# Variants of a nanobody against a DUF3047 domain-containing protein

The target was a DUF3047 domain-containing protein from Cyanophyceae: MKRLLTLSLMGLLLSPALTLPALSQPASTARPNIRSYIGLSYRILPKGFKDNGGWVVKGGRYRADFVQRGNTRMIWFTKVLPWNRGGAVPVQVVDVMELPTFPRTQELHYAFCRLNDVNDRQIFAIAQATNEDIRTNIVRAWRANTKTEKFEPISTKGVACLQI

The starting nanobody, numbered sequentially rather than by an antibody scheme, was: QVQLVESGGGLVQAGGSLRLSCAASGRILSTYIVAWFRRAPGKEREFVAAIFWADDISYYTDSVKGRFTISRDHAKNTVSLQMNSLRPEDTAVYYCAAVDVERSANLEMDSWGQGTRVTVSA

The two are predicted to dock like this:
């Protein structure tokens, strides 16, 4: 169950304050260029970024991390760099995407997804929430593709994710 | 969660060799990176070498490349550091450390041994 990201949009979706004062919107209407983080290298996540969890995509060499800065929620695709000094493993961001939004009836699944009954930690997906052990009603799917080092949308056909 | 115990330290003349061993009390998972660090008297702890548990990818600090070899043994649940052509500058307490990259985006070592002393005499 720890691999399931259940980012709720409750605060945003439940607010009848759709008439919010526009004061904060003008200051933040320009989205940060999140693709500018591609190529960023670090040993400790830089100040101003929040670690919201993640999963190992391949062995100990690739991760996908849920990273937040202010109100911007992202997924960072990272790889381990050659390590020749320092107390922590150096990593580099190879791709970035915005965290997709979805209604409360849906969930983001990762780490325990499969394609055509083959487990593949590269796959992550939005699925309809159910009480079943396997999610098969897949709304959107991606691959954190370790060969291309990119997040790639994929067909939902044959994708399933386990509720652990 | 992994408990690490180093062994194999001692006194050796310059030009000699030692083999350090790091035994783990828990199962080392395929997502682990295991590393050796050292701390010389009066100095900060520094990285020496690391190895990925699942595959044979290893890294070394520049001053030990070609002299030290890190290896792992899945059956014995150990990581070793073969130290050849030792120099007085290699005198330090050597620590085994590990991180499970599954747990966090920040890949700081989360398990440390108590250390084993290596003294290289001139």

All structures and changes in binding described here were predicted by a computational model, not measured.

## Candidate 1: I57E + E102Q

The first candidate altered two binder loops. In CDR2, I57 only grazed target R61. In CDR3, E102 lay against target V56, formed a salt bridge with R121 and hydrogen-bonded to R63 through its backbone.

The pair was predicted to be severely damaging, and the starting design remained the parent, the best design so far. No reliable pose emerged. Glutamine lacks the charge needed for the salt bridge, a plausible cause, but the effects of the two changes could not be separated.

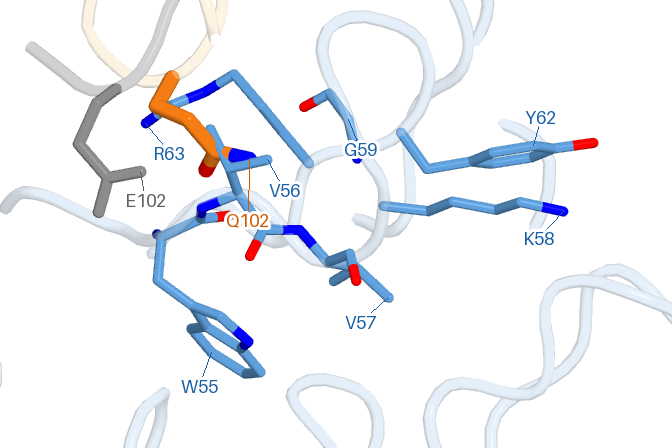
E102Q laid onto the parent's pose, with the old side chain in gray, the new one in orange and target residues, including W55, V56 and R63, in blue. These views use one predicted model apiece and draw its polar contacts as dashes; the discussion ignores those that don't recur across predictions.

## Candidate 2: D55E + M109F

Binder D55, in CDR2, formed a salt bridge with target R61, while M109, in CDR3, rested on target W83. With both replaced, the candidate ranked about level with the parent, and neither change was kept.

The longer E55 paired with both K58 and R61 of the target. F109 touched target W83, G87 and V89, but binder A35 and F37 lost their contacts with W83. The gains and losses may have offset each other.

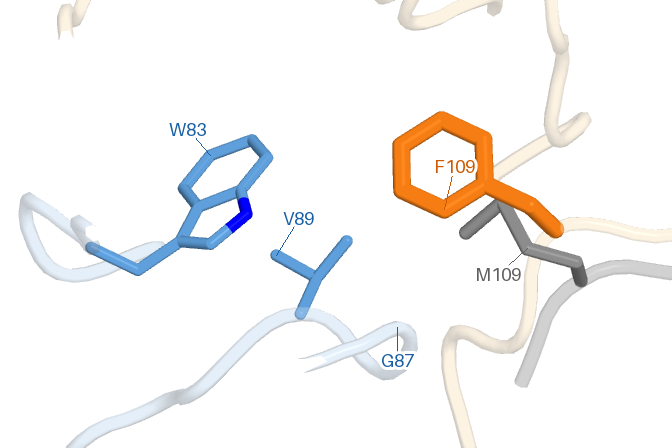
M109F beside target W83, G87 and V89.

## Candidate 3: V101L

V101, in the binder's CDR3, sat against target G60 and made a backbone hydrogen bond to target R63. Leucine was predicted to bind better, and this candidate became the parent.

L101 kept both interactions, and its neighbor E102 gained a hydrogen bond to the backbone of target V56. Since position 101 acquired no new partner, the benefit may have come from a closer fit against the glycine or a small adjustment of the loop.

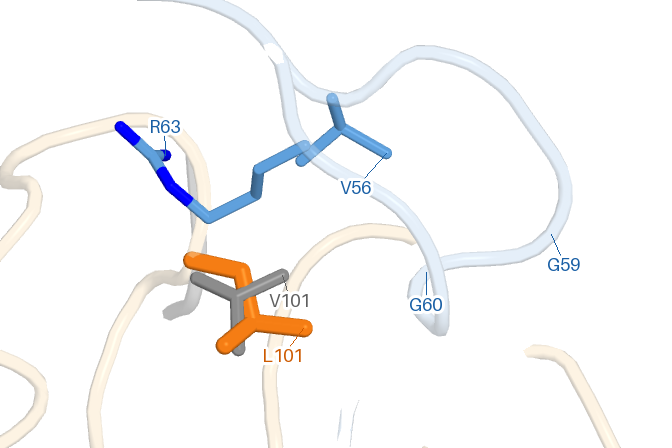
V101L with target V56, G59, G60 and R63.

## Candidate 4: E102Y

In the new parent, binder E102 touched target W55 and V56, hydrogen-bonded to the V56 backbone and paired with R121. By the model, tyrosine here made the nanobody far less likely to bind, so glutamate stayed.

The complex could not be modelled with confidence. Tyrosine is bulky and glutamine is close to glutamate in size, yet both appeared in candidates that ranked very low. Their shared lack of charge suggested that the pairing with target R121 mattered.

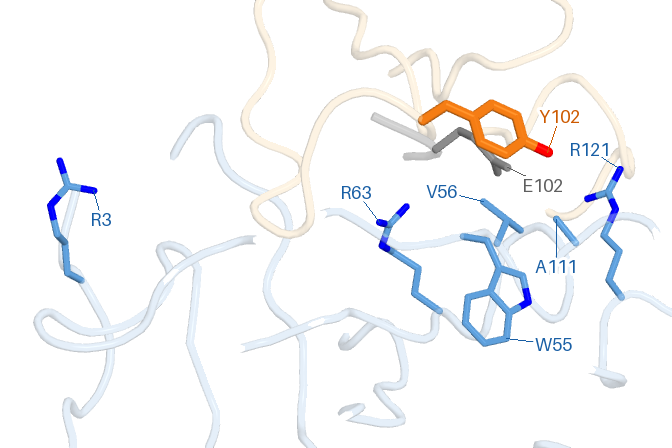
E102Y among target residues including W55, V56, R63 and R121.

## Candidate 5: Y59M

The ring of binder Y59, in CDR2, lay against target P82 and W83. Its replacement by methionine ranked far lower and was dropped.

M59 reached target V80 and still touched W83, but no longer met P82. Elsewhere, binder E108 picked up a contact with target A88. Aromatic rings stack well against proline, and a flexible methionine was probably a poor substitute for that flat surface.

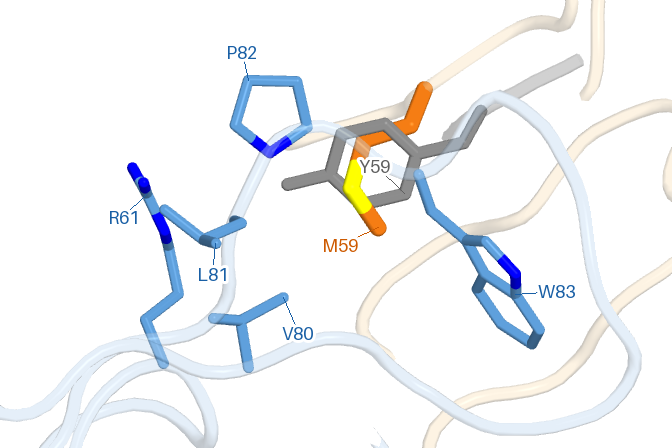
Y59M near target V80, P82 and W83.

## Candidate 6: D55I

Although binder D55 had formed a salt bridge in the starting design, in the current parent it only brushed target G59 and R61. Isoleucine was predicted to be advantageous and was carried forward alongside V101L.

I55 settled against target R61. Binder Y59 also gained a contact with target V80, and binder A105 one with target L45. Arginine has a hydrocarbon stem beneath its charged tip, so a nonpolar neighbor may have served better than a poorly engaged carboxylate, which is costly to remove from water.

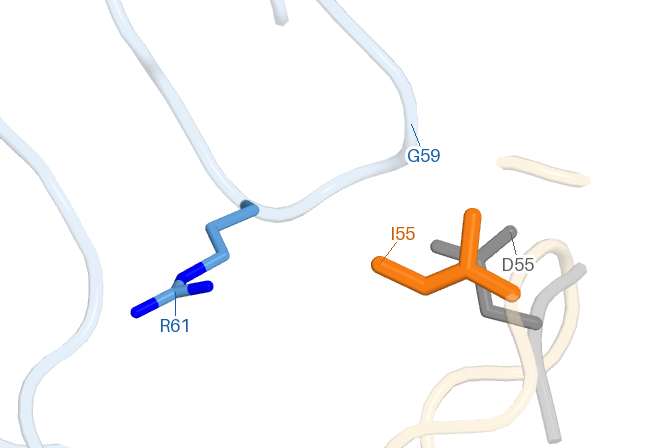
D55I next to target G59 and R61.

## Candidate 7: A50W

Binder A50, in CDR2, touched target W83, as did binder A35, F37, F47, Y59 and M109. Exchanging its methyl group for the large rings of tryptophan was expected to hurt greatly, and the parent was retained.

The model found no dependable binding arrangement. Most likely, the small alanine had left room for the target's tryptophan, and the new side chain filled that space.

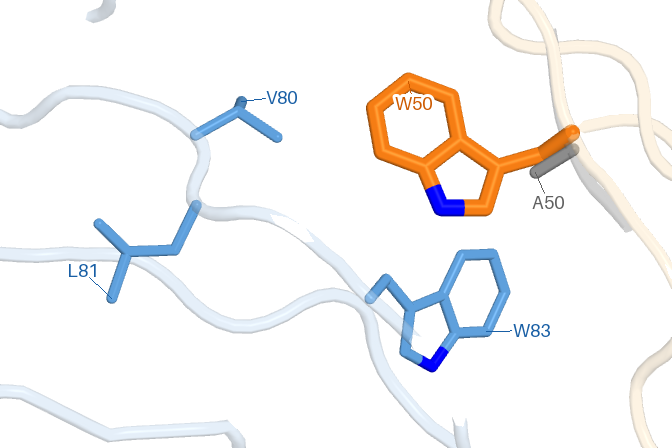
A50W with target V80, L81 and W83.

## Candidate 8: A50R

The same binder alanine, lying against target W83, was next changed to arginine. This candidate was also predicted to bind far worse and was set aside.

Its placement on the target was again uncertain. Arginine and tryptophan differ in charge and flexibility but are both large, which pointed to crowding as the common problem. Burying a charge may have added to the cost.

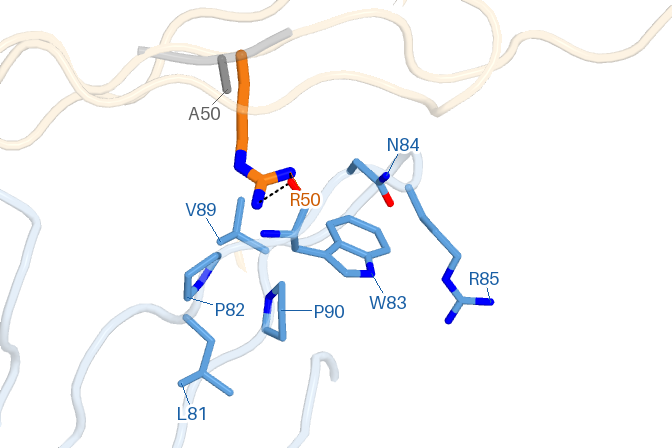
A50R beside target residues including P82, W83, N84 and R85.

## Candidate 9: A105V + M109G

Both changes fell in the binder's CDR3. A105 touched target L45 and D65 and made a backbone hydrogen bond to D51, while M109 leaned on target W83. The candidate ranked far below the parent, and both changes were discarded.

V105 made only glancing contact with target V89, and G109 had no stable partner. Target W83 lost binder A35 and F37 and met I33 and L107 instead. Binder I33 also left target V89, while F37 gained target G86. The interface had apparently rearranged, whether from added bulk at 105, a cavity at 109 or both.

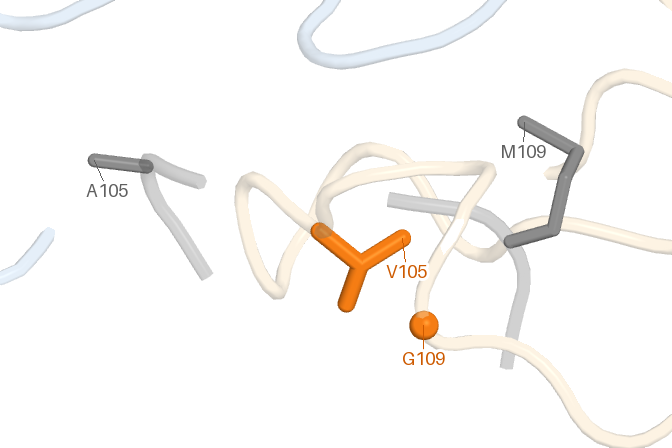
A105V + M109G, with the parent laid onto the new pose and no target residue near enough to be drawn.

## Candidate 10: I55S

Binder I55, which rested against target R61, was changed to serine. The change was predicted to be damaging, and isoleucine was kept.

S55 held no consistent contact with the target, and binder N106 lost its packing against target L45. A short polar side chain presumably offered too little surface to the arginine, in keeping with the earlier advantage of isoleucine over aspartate.

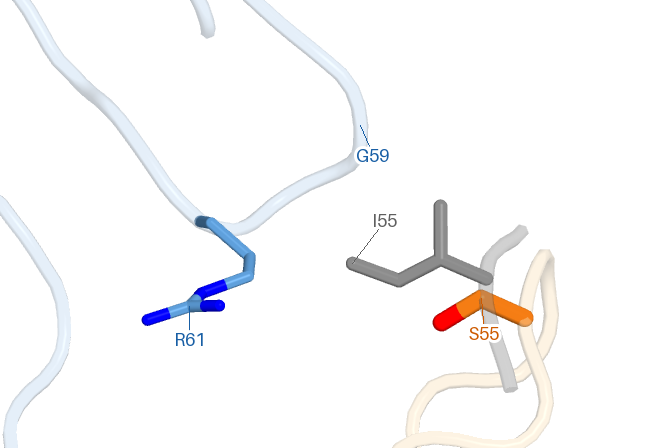
I55S with target G59 and R61.

## Candidate 11: Y59V

In this parent, binder Y59 spanned target V80, P82 and W83. With valine in its place, the nanobody was much less likely to bind, by the model, and the change was rejected.

No trustworthy pose was obtained. Valine is nonpolar but probably too short to cover the same patch. Taken with the methionine result, this suggested that hydrophobicity alone could not replace the shape of the ring.

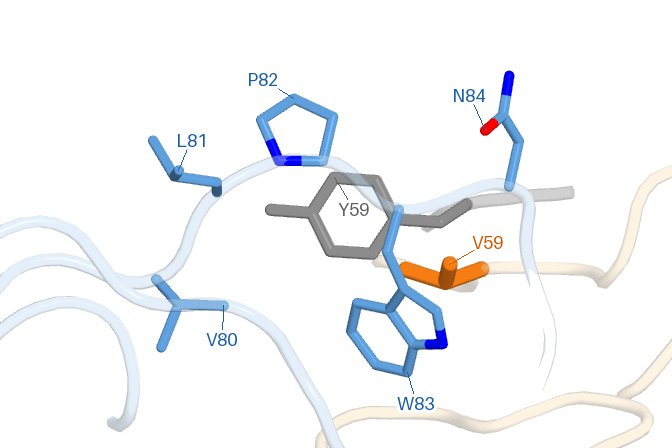
Y59V alongside the target stretch from V80 to N84.

## Candidate 12: M109F

Binder M109, in contact with target W83, was again changed to phenylalanine, this time alone. The candidate ranked far lower, so methionine remained.

F109 touched target G87 and V89 but not W83. Binder A35 and F37 also lost W83, although I33 gained it, and binder Y59 lost target V80. The rigid ring seemed to have dislodged the tryptophan from its usual seat. In candidate 2, where the change was tolerated, F109 had still touched W83. That candidate also carried D55E and had a different parent, either of which could account for the difference.

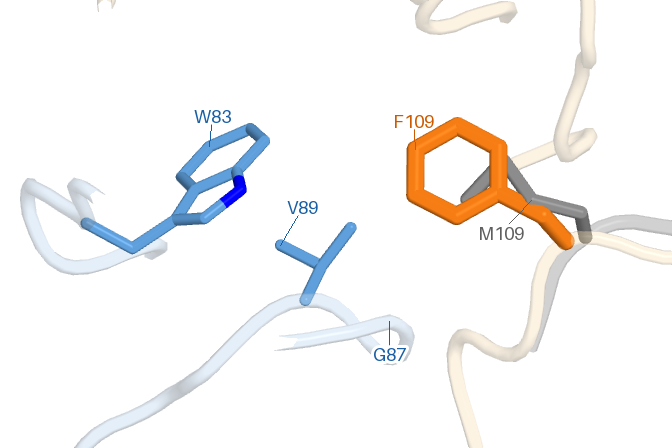
M109F with target W83, G87 and V89.

## Candidate 13: S104L

S104, in the binder's CDR3, hydrogen-bonded to target D51 through its side chain and to target R63 through its backbone. Leucine was expected to hurt and was not adopted.

The backbone bond survived, but the bond to D51 disappeared with the hydroxyl group. Packing was also lost between binder E102 and target V56, and between binder A105 and N106 and target L45. The serine probably helped hold this stretch of the loop in place.

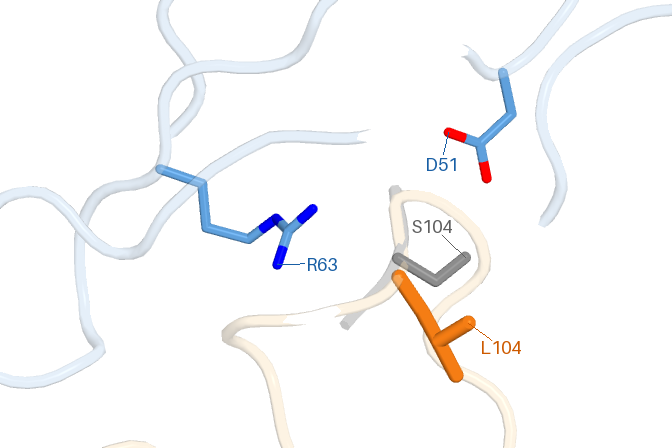
S104L near target D51 and R63.

## Candidate 14: Y59T

Threonine was substituted for binder Y59, which covered target V80, P82 and W83. The model predicted much worse binding, leaving the parent unchanged.

The candidate could not be placed reliably on the target. A hydroxyl group on a short side chain was evidently not enough. Methionine, valine and threonine all lack an aromatic ring, and its loss was the simplest explanation for all three results.

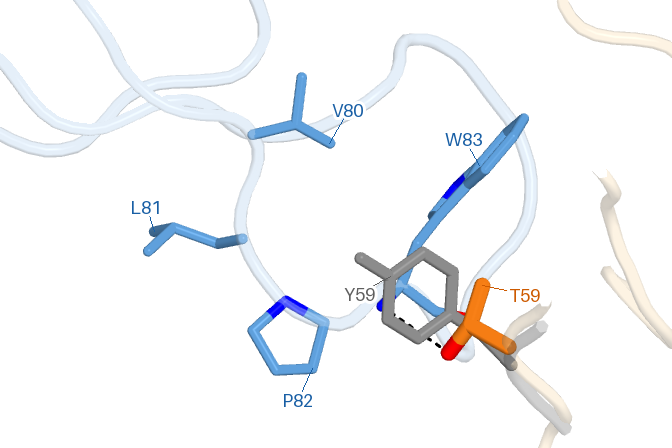
Y59T beside target V80, L81, P82 and W83.

## Candidate 15: R103G + E108I

In the binder's CDR3, R103 made only marginal contact with target R63, and E108 lay against target I44. Together, the two changes were expected to help, and both were kept.

G103 formed a backbone-to-backbone hydrogen bond with target G54, and I108 maintained the contact with I44. Binder E102 and N106 gave up packing against target V56 and L45, respectively. Glycine may have let the loop approach the target strand while removing a positive charge near R63, and isoleucine is a more natural partner than glutamate for the nonpolar I44. Neither change was tested alone, so their shares of the benefit were unknown.

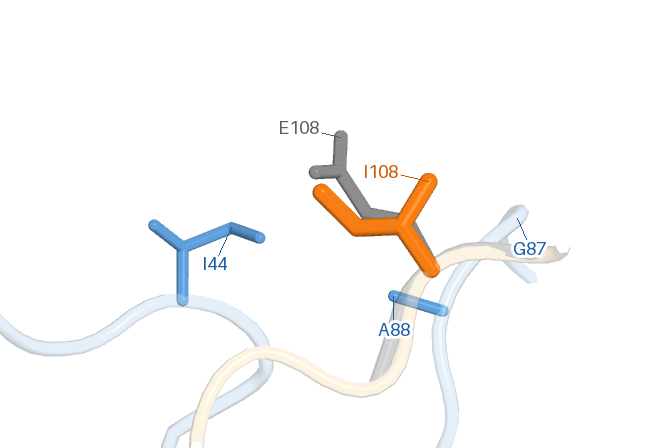
E108I with target I44, G87 and A88.

## The best design: D55I + V101L + R103G + E108I

The best design ranked far higher than the starting nanobody, and its interface was predicted with confidence. Its sequence was: QVQLVESGGGLVQAGGSLRLSCAASGRILSTYIVAWFRRAPGKEREFVAAIFWAIDISYYTDSVKGRFTISRDHAKNTVSLQMNSLRPEDTAVYYCAAVDLEGSANLIMDSWGQGTRVTVSA

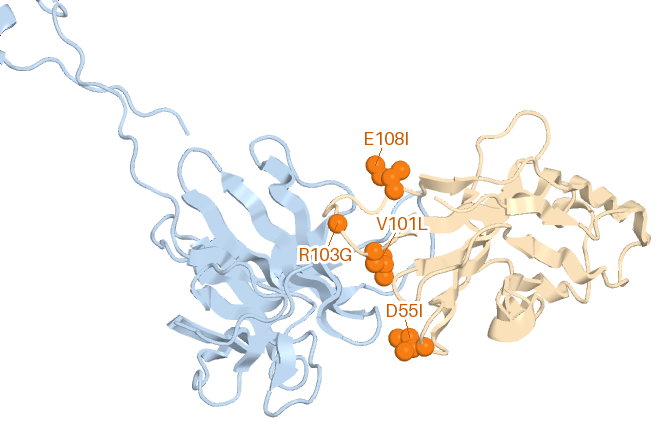
The whole final complex, with the target in pale blue, the binder in pale orange and the side chains that differ from the start as orange spheres.

## What the predictions favored

The predictions favored a binder that enclosed target W83 with A35, F37, F47, A50, Y59 and M109. Within this pocket they preferred a small residue at 50, the aromatic tyrosine at 59 and the flexible methionine at 109. The other three positions were not varied.

Along CDR3, they favored a negative charge at 102 facing target R121, a small hydrogen-bonding side chain at 104 facing target D51, and a backbone able to bond with target D51, G54, R63 and V89. Larger aliphatic side chains suited binder position 55, against target R61, and position 101, against target G60. Glycine at 103 and isoleucine at 108 were favored as a pair.

The binder changes to avoid, by the model, were adding bulk at 50, removing the ring at 59 or the charge at 102, and placing serine at 55 or leucine at 104. Replacing M109 was also risky, since every candidate that did so separated target W83 from binder A35 and F37.